# An antibody Fv against an ATP-binding protein

A lysine sits in the loop between a helix and a strand of this ATP-binding protein, with glutamates and alanines on one side and arginine-bearing strands on the other. The structures and binding effects here, however plausible, were computed rather than measured.

Target: MDIELGIQNVARAVTFSTEESAEAVNATISAAVAENKPIVLNDDKGRRIIVPAGALGYAIVGSETKHAVGFGAL

Starting Fv: VH: QVQLQQSGPEVVKPGASVKMSCKASGYNLKYFRMHWVRQKPGQGLDWIGYIYPYKGEEDYDEKFKGKATLTSDTSTSTAYMELSSLRSEDTAVYYCARLYITIFSLSELDYWGQGTLVTVSS VL: DIVMTQSPDSLAVSLGERVTMNCKSSQSLYKSFGDIDELAWYQQKPGQSPKLLIYWGSYRDSGVPDRFSGSGSGTDFTLTISSVQAEDVAVYYCQQSLSGYTFGGGTKLEIK

Backbone model:
């Protein structure tokens, strides 16, 4: 699943793929924003994606698959 | 503002069961694991288990299998723990605690309830 | 079955002293994916619920004072308080989350 995070005052968005469900990612981002905590997500390449509290401009949580097989393939 | 409000103290006799609650506010209980931890008087912390309402997953420490049962009701934003066949050594404070999620298993129990005291006396 | 062992069981120090306490695991807690240790530290003040201090071996939780630091890797971990204050009177617990969730026995900190 593909994620795009827009960072305040940064022109280039952060993009990555994750094995987490869209619902879990949405809940993580929503909680971080509401609680003024950092967003912490791991991508499928072992990188930790950290967005400091208050730095997020927008988030796009995709369900797009990269293969012609059913939903949930990443 | 995240808050975990636990049910009040219980005094029961040996052999009884109790069911305690942990009402979550300020976030969506469905998408976060809720952990339960026991602390006997004057002792350390024992992990009991967790429930993950979104996937219907639950896991227990081996010594609590058959002793504790974890459930949730996402419509009332409440997690529950039932303890059965209580004995005097089950006298303890029982905490609920939220796991602040990342994608992998993590040791981030970031919000804790105030605890529910269970006293088992003859 | 990861066993967590904390030492010492208790200590008493004067205000402003530097304090270290140790946590050992029976297995390495290092996780190459994410390059972290699955180890947290909690503070439990008298009559209160535990509070998260340190996660991933060395990362301070939001709002935790800079005098608290976590170090170590693999099987050996240390919590350090650089200058103890009166409000630091508590029991400190380490916890692993690599396989199940296991707490150490705790280290009780008191002020002389």
């Amino acid at each position: 699943m593909d994620i795009e995070l827009g960072i305040q005052n940064v022109a280039r968005a952060v993009t990555f793929s994750t094995e987490e469900s869209a619902e879990a990612v949405n809940a993580t981002i929503s909680a971080a924003v509401a609680e003024n905590k950092p967003i912490v997500l791991n991508d499928d390449k072992g990188r930790r994606i950290i967005v400091p509290a208050g730095a997020l401009g927008y988030a796009i949580v995709g369900s797009e698959t990269k293969h012609a097989v059913g939903f949930g393939a990443l | 503002q995240v808050q975990l409000q636990q049910s009040g103290p219980e005094v029961v006799k040996p052999g009884a069961s109790v069911k305690m609650s942990c009402k979550a506010s300020g976030y969506n209980l469905k998408y976060f694991r809720m952990h339960w931890v026991r602390q006997k008087p004057g002792q350390g912390l024992d992990w009991i288990g967790y429930i993950y309402p979104y996937k219907g997953e639950e896991d227990y420490d081996e010594k609590f299998k058959g002793k504790a049962t974890l459930t949730s009701d996402t419509s009332t934003s409440t997690a529950y723990m039932e303890l059965s066949s209580l004995r005097s050594e089950d006298t303890a404070v029982y905490y609920c605690a939220r796991l602040y999620i990342t994608i992998f298993s993590l040791s981030e129990l970031d919000y804790w309830g105030q605890g529910t005291l269970v006293t088992v006396s003859s | 079955d990861i066993v967590m062992t904390q030492s010492p069981d208790s200590l008493a120090v004067s205000l402003g002293e530097r304090v270290t306490m140790n946590c050992k695991s029976s297995q390495s807690l290092y996780k190459s994916f994410g390059d972290i240790d699955e180890l947290a530290w909690y503070q439990q003040k008298p009559g209160q619920s535990p509070k998260l201090l340190i996660y991933w071996g060395s990362y301070r939780d939001s709002g935790v004072p800079d005098r608290f630091s976590g170090s170590g890797s693999g099987t050996d971990f240390t919590l350090t308080i650089s200058s103890v204050q009166a409000e630091d009177v508590a029991v400190y617990y380490c916890q692993q989350s690599l396989s199940g969730y296991t707490f150490g026995g705790g280290t009780k900190l008191e002020i002389k």

Numbering is sequential along each chain. Binder residues carry VH or VL, and residues without a prefix are the target's.

## CDR-H3 and the target's central surface

What VH I101P + VL I36L did to predicted binding was strengthen it. The starting Fv had no reliable placement, whereas this variant docked with VH P101 (CDR-H3) grazing V40 and VL L36 (CDR-L1) grazing R48. Such light contacts explain little, though proline may have stiffened its loop. This became the baseline.

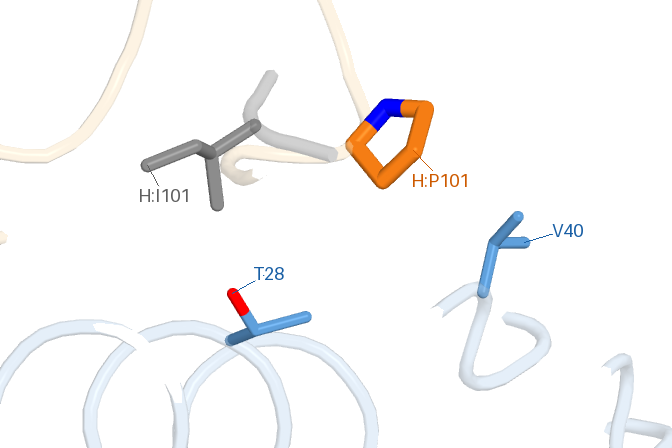
VH I101P near target T28 and V40, with the old side chain gray, the new one orange and target residues blue. In every panel, a dashed line is a polar contact in that particular model; the text goes by what most predictions agree on, which may be fewer bonds.

With VH Y100F + I103L + S107D, predicted affinity improved over the baseline. VH F100 gave up tyrosine's hydrogen bond to the P38 backbone but lay against K37 and P38. VH L103 kept E20 and L41, trading V25 and T28 for A24, while VH 107 stayed unengaged. VH F32 also reached T28, and VH P101 reached K37, suggesting a better overall seating. All three replacements were kept.

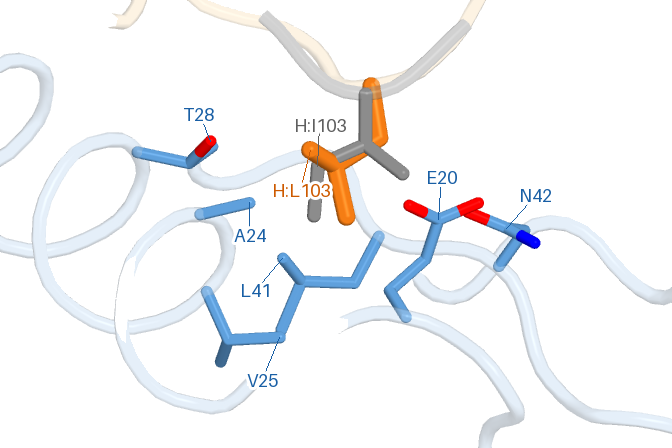
VH I103L among target E20, A24, V25, T28 and L41.

Grafting VH P53S + F100Y + L103I onto the baseline loosened its modelled grip. VH Y100 recovered the P38 hydrogen bond, but VH I103 missed L41, VH F32 left A27 and T28, and VH T102 left V40. VH 53 had no lasting contact either way. Lost nonpolar packing may have outweighed the hydrogen bond, and the baseline stood.

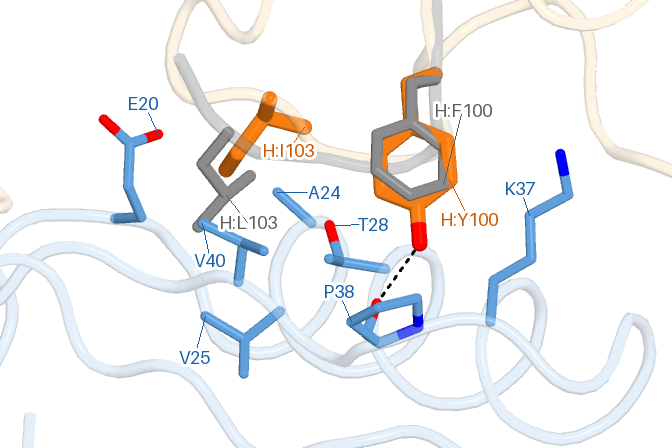
VH L103I and F100Y with target E20, A24, K37 and P38.

In silico, VH P101I + T102G lowered affinity. VH P101 had rested against K37 and VH T102 against V40, and the variant could not be placed reliably. Removing proline and adding glycine may have left CDR-H3 too flexible. Neither was kept.

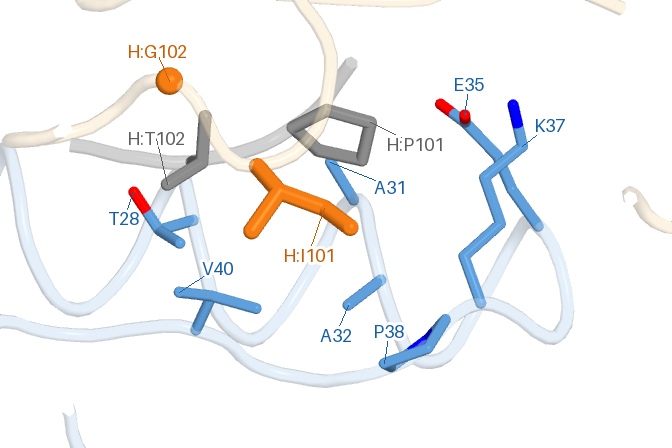
VH P101I and T102G near target T28, K37 and V40.

What VH F32V + R98N produced was much weaker predicted binding, without a dependable docking geometry. VH F32 in CDR-H1 had covered A27, T28 and A31, and VH R98 had formed a salt bridge with E35, despite lying near the positive K37. Valine has less reach and asparagine no charge, so either could have been responsible. Both were dropped.

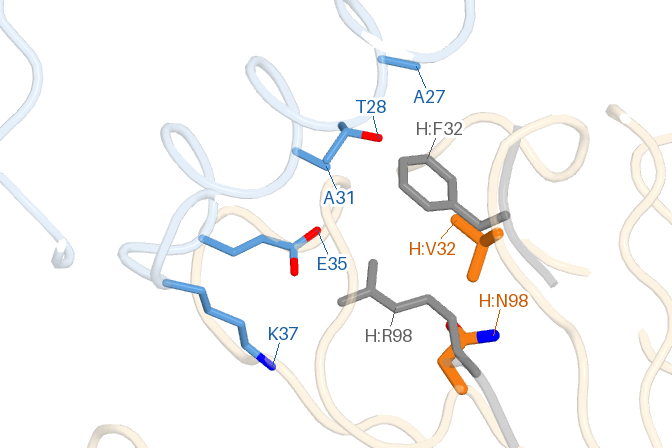
VH F32V and R98N, laid onto the earlier design's pose, with target A27, T28, A31 and E35.

## The strand arginines and the helix face

The computed effect of VL F33D + E38L + L98Y was improved engagement. VL 33 exchanged packing against G46 and R47 for a backbone-to-backbone hydrogen bond with R48. VL L38 lost glutamate's salt bridge to R48, but VH D107 took up that pairing, and the positive VL K31 no longer crowded the arginine. VL 98 stayed out of contact. Better charge matching plausibly helped, and this became the baseline.

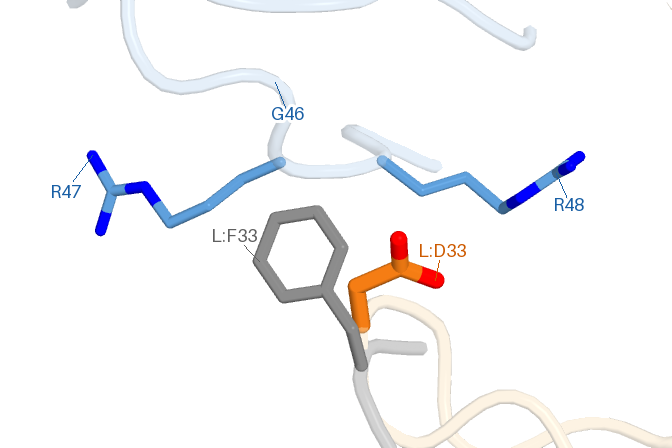
VL F33D beside target G46, R47 and R48.

What VH Y54M + D110S + VL L38A did to modelled binding was weaken it. In CDR-H2, methionine touched A24 but could not reproduce tyrosine's hydrogen bond to S21. VH S110 lost the K37 salt bridge while easing repulsion with E35, which VH Y111 now hydrogen-bonded. VL A38 fell short of R48, and VL K31 approached it again. The losses apparently dominated, so the baseline stayed.

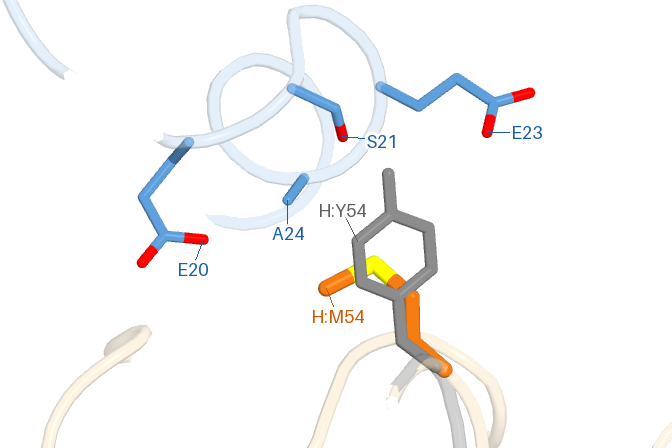
VH Y54M near target S21, E23 and A24.

With VH Y31Q + L103N + VL L36P, predicted affinity fell sharply and no convincing complex formed. VH Y31 had hydrogen-bonded E23 and covered A24 and A27. VH L103 had nestled among E20, A24, V25 and L41, its backbone bonded to that of V40, while VL L36 had brushed R48 and I50. Polar amides probably suited these largely nonpolar surfaces poorly. None was retained.

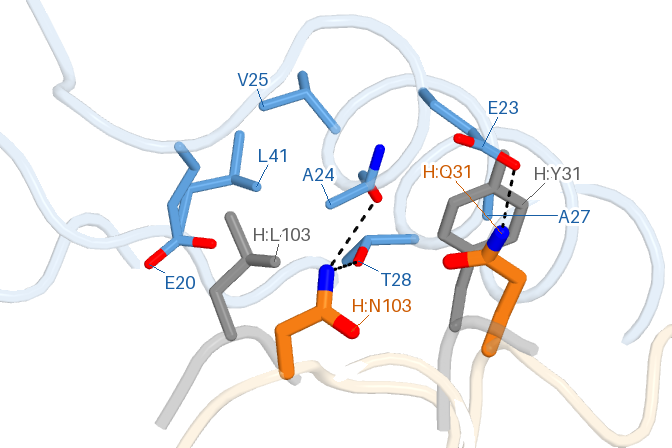
VH L103N and Y31Q with target E23, A24, A27 and L41.

Grafting VH R98N + VL L36Y + W56L onto the baseline greatly loosened its predicted grip, leaving its placement uncertain. The variant removed the charge pairing with E35, added bulk beside R48 and I50, and shrank the CDR-L2 tryptophan that had spanned P38, V40 and I50. Leucine seems too small for that hydrophobic patch, though its share of the loss was not isolated. The baseline held.

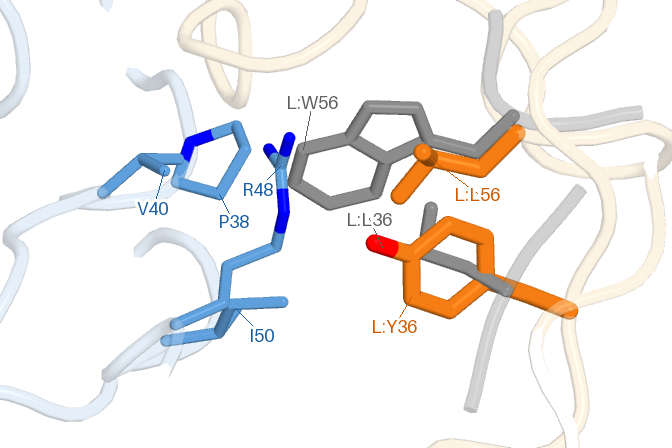
VL W56L and L36Y, laid onto the earlier design's pose, with target P38, V40, R48 and I50.

## The aromatic residues along the helix

In silico, VH F32Q + Y54S + VL G34Y lowered affinity steeply, and docking became unreliable. It removed the rings over A27, T28 and A31 and beside S21, and introduced one where glycine had skimmed R48 and I50. Lost helix coverage and crowding at the strand were both possible causes. The variant was set aside.

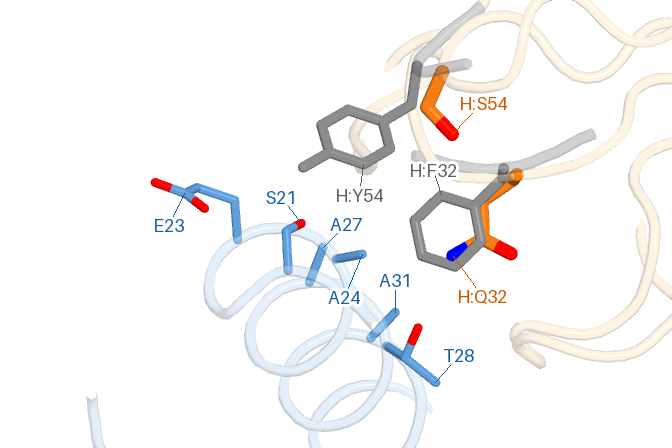
VH F32Q and Y54S with target S21, A27, T28 and A31.

What VH Y31R + L103F produced was far weaker modelled binding, with no credible placement. Arginine might have paired with E23, but lacks tyrosine's flat ring for A24 and A27. Phenylalanine may have been too bulky for leucine's space by V25 and L41. Neither was carried forward.

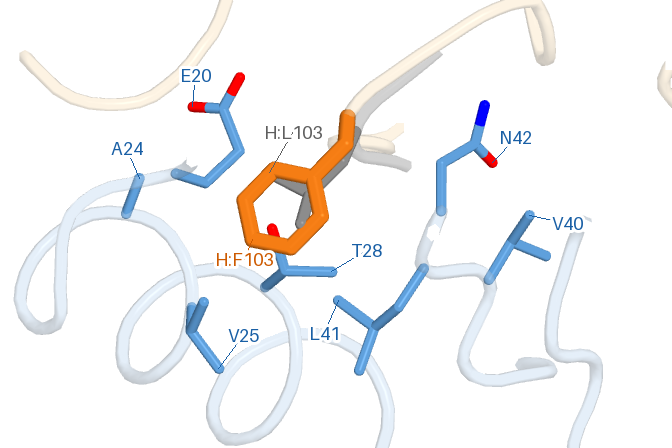
VH L103F among target E20, A24, V25 and L41.

The predicted effect of VH Y31T + F32L was greatly reduced engagement. This variant still docked, but VH T31 reached only A27, losing the E23 hydrogen bond, and VH L32 merely grazed T28. VH L103 also slipped off V25. A new salt bridge from VH K30 to E23 did not compensate, suggesting that the helix's small side chains need broad rings over them. The baseline remained.

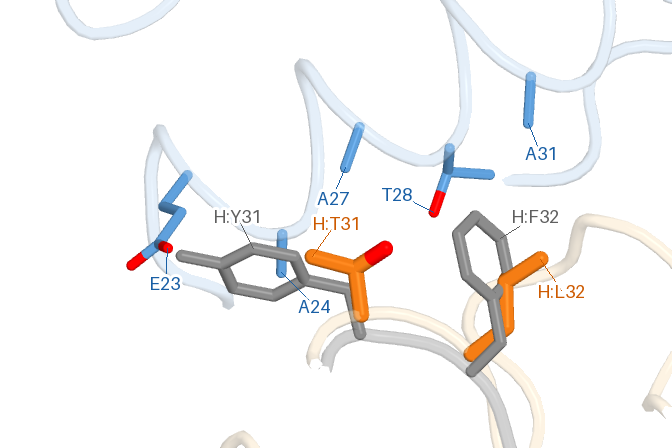
VH Y31T and F32L with target E23, A24, A27, T28 and A31.

## The charges around E35, K37 and R48

What VH D110A did to predicted binding was strengthen it. This CDR-H3 aspartate had paired with K37 but sat near the negative E35, whereas alanine contacted neither. VH Y111 gained a hydrogen bond to E35, VH P101 reached T28, VH Y54 reached A24, and VH R98 no longer crowded K37. Relieving repulsion was apparently worth more than the salt bridge. Serine here had given similar relief, perhaps masked by its companion replacements. The alanine joined the baseline.

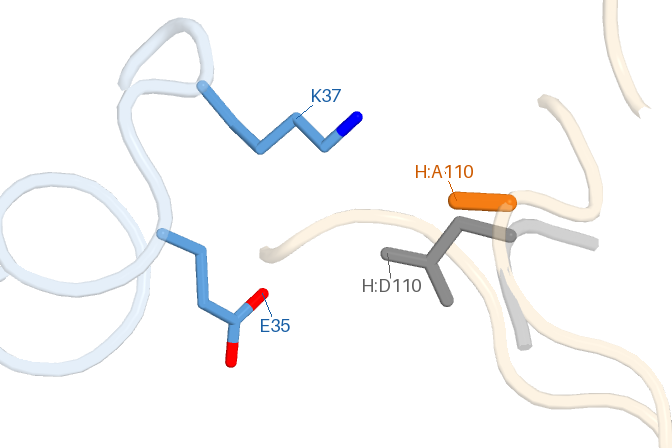
VH D110A beside target E35 and K37.

With VH Y52F + VL D61L + S62T, computed affinity dropped far below the baseline, and the Fv had no settled position. VH Y52 had only brushed A24, and VL S62 had only brushed K37. VL D61, however, had supplied the remaining salt bridge to K37, making its loss the likeliest, though unproven, cause. All were discarded.

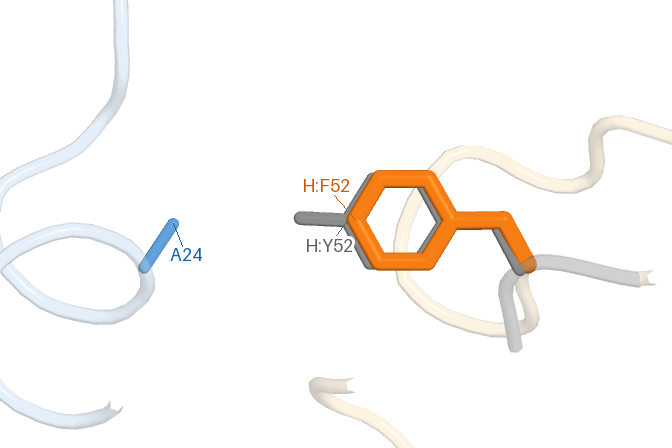
VH Y52F, laid onto the earlier design's pose, near target A24.

Grafting VL G34D + D35G + Y59T onto the baseline left its predicted grip about the same. VL D34 gained a salt bridge and packing with R48, VL 35 and 59 stayed unengaged, and VH P101 shifted from T28 to E35. With VH D107 already available to R48, another acid may have added little. The baseline was kept.

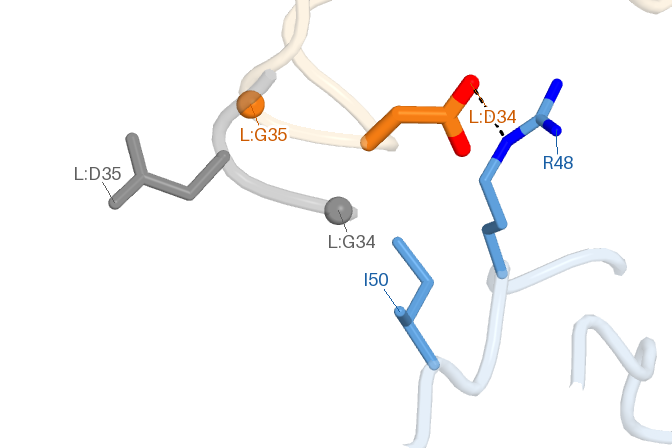
VL G34D and D35G near target R48 and I50.

In silico, VH P101R + L106V + VL S62Q reduced affinity severely, yielding no trustworthy complex. VH P101 had fitted against T28, A31, A32 and K37, a snug space where arginine would probably add both crowding and repulsion. The other positions had only grazed R48 and K37, respectively. These replacements were not adopted.

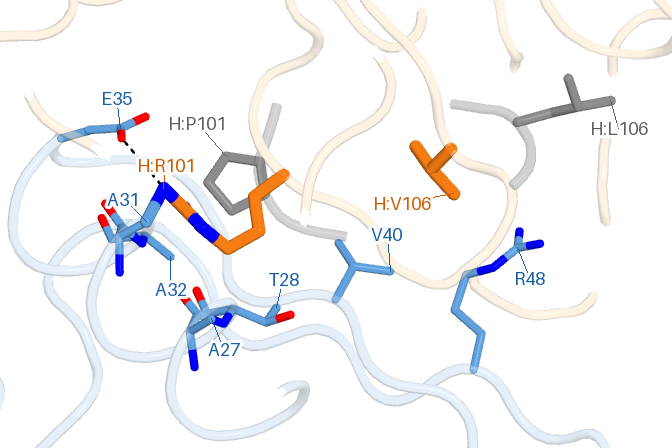
VH P101R and L106V with target T28, A31, A32 and R48.

## The assembled interface

The best design combined VH Y100F + I101P + I103L + S107D + D110A with VL F33D + I36L + E38L + L98Y. Its predicted binding was far better than the start's, with moderate confidence in the interface.

Final Fv: VH: QVQLQQSGPEVVKPGASVKMSCKASGYNLKYFRMHWVRQKPGQGLDWIGYIYPYKGEEDYDEKFKGKATLTSDTSTSTAYMELSSLRSEDTAVYYCARLFPTLFSLDELAYWGQGTLVTVSS VL: DIVMTQSPDSLAVSLGERVTMNCKSSQSLYKSDGDLDLLAWYQQKPGQSPKLLIYWGSYRDSGVPDRFSGSGSGTDFTLTISSVQAEDVAVYYCQQSYSGYTFGGGTKLEIK

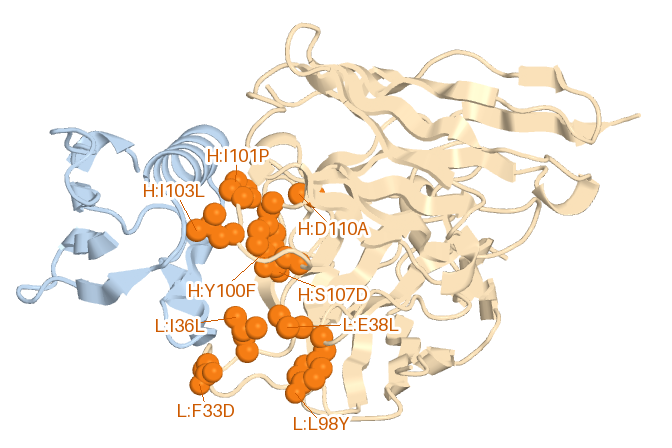
The whole final complex, with the target pale blue, the binder pale orange and side chains that differ from the start as orange spheres.

Only VH D110A was tested alone, so most preferences are inferred from grouped replacements. The predictions favor aromatic cover along the helix: VH Y31 at E23 and A27, VH F32 over A27, T28 and A31, and VH Y54 at S21 and E23. In CDR-H3, they favor phenylalanine at VH 100 against K37 and V40, compact proline at VH 101, and leucine at VH 103 reaching L41. The P38, V40 and I50 patch suits a large ring such as VL W56.

Around this core, the models favor opposite charges: VH R98 for E35, VL D61 for K37, and VH D107 for R48. They argue against an acid at VH 110, shrinking the aromatic residues, loosening CDR-H3, or putting polar or bulkier side chains at VH 103.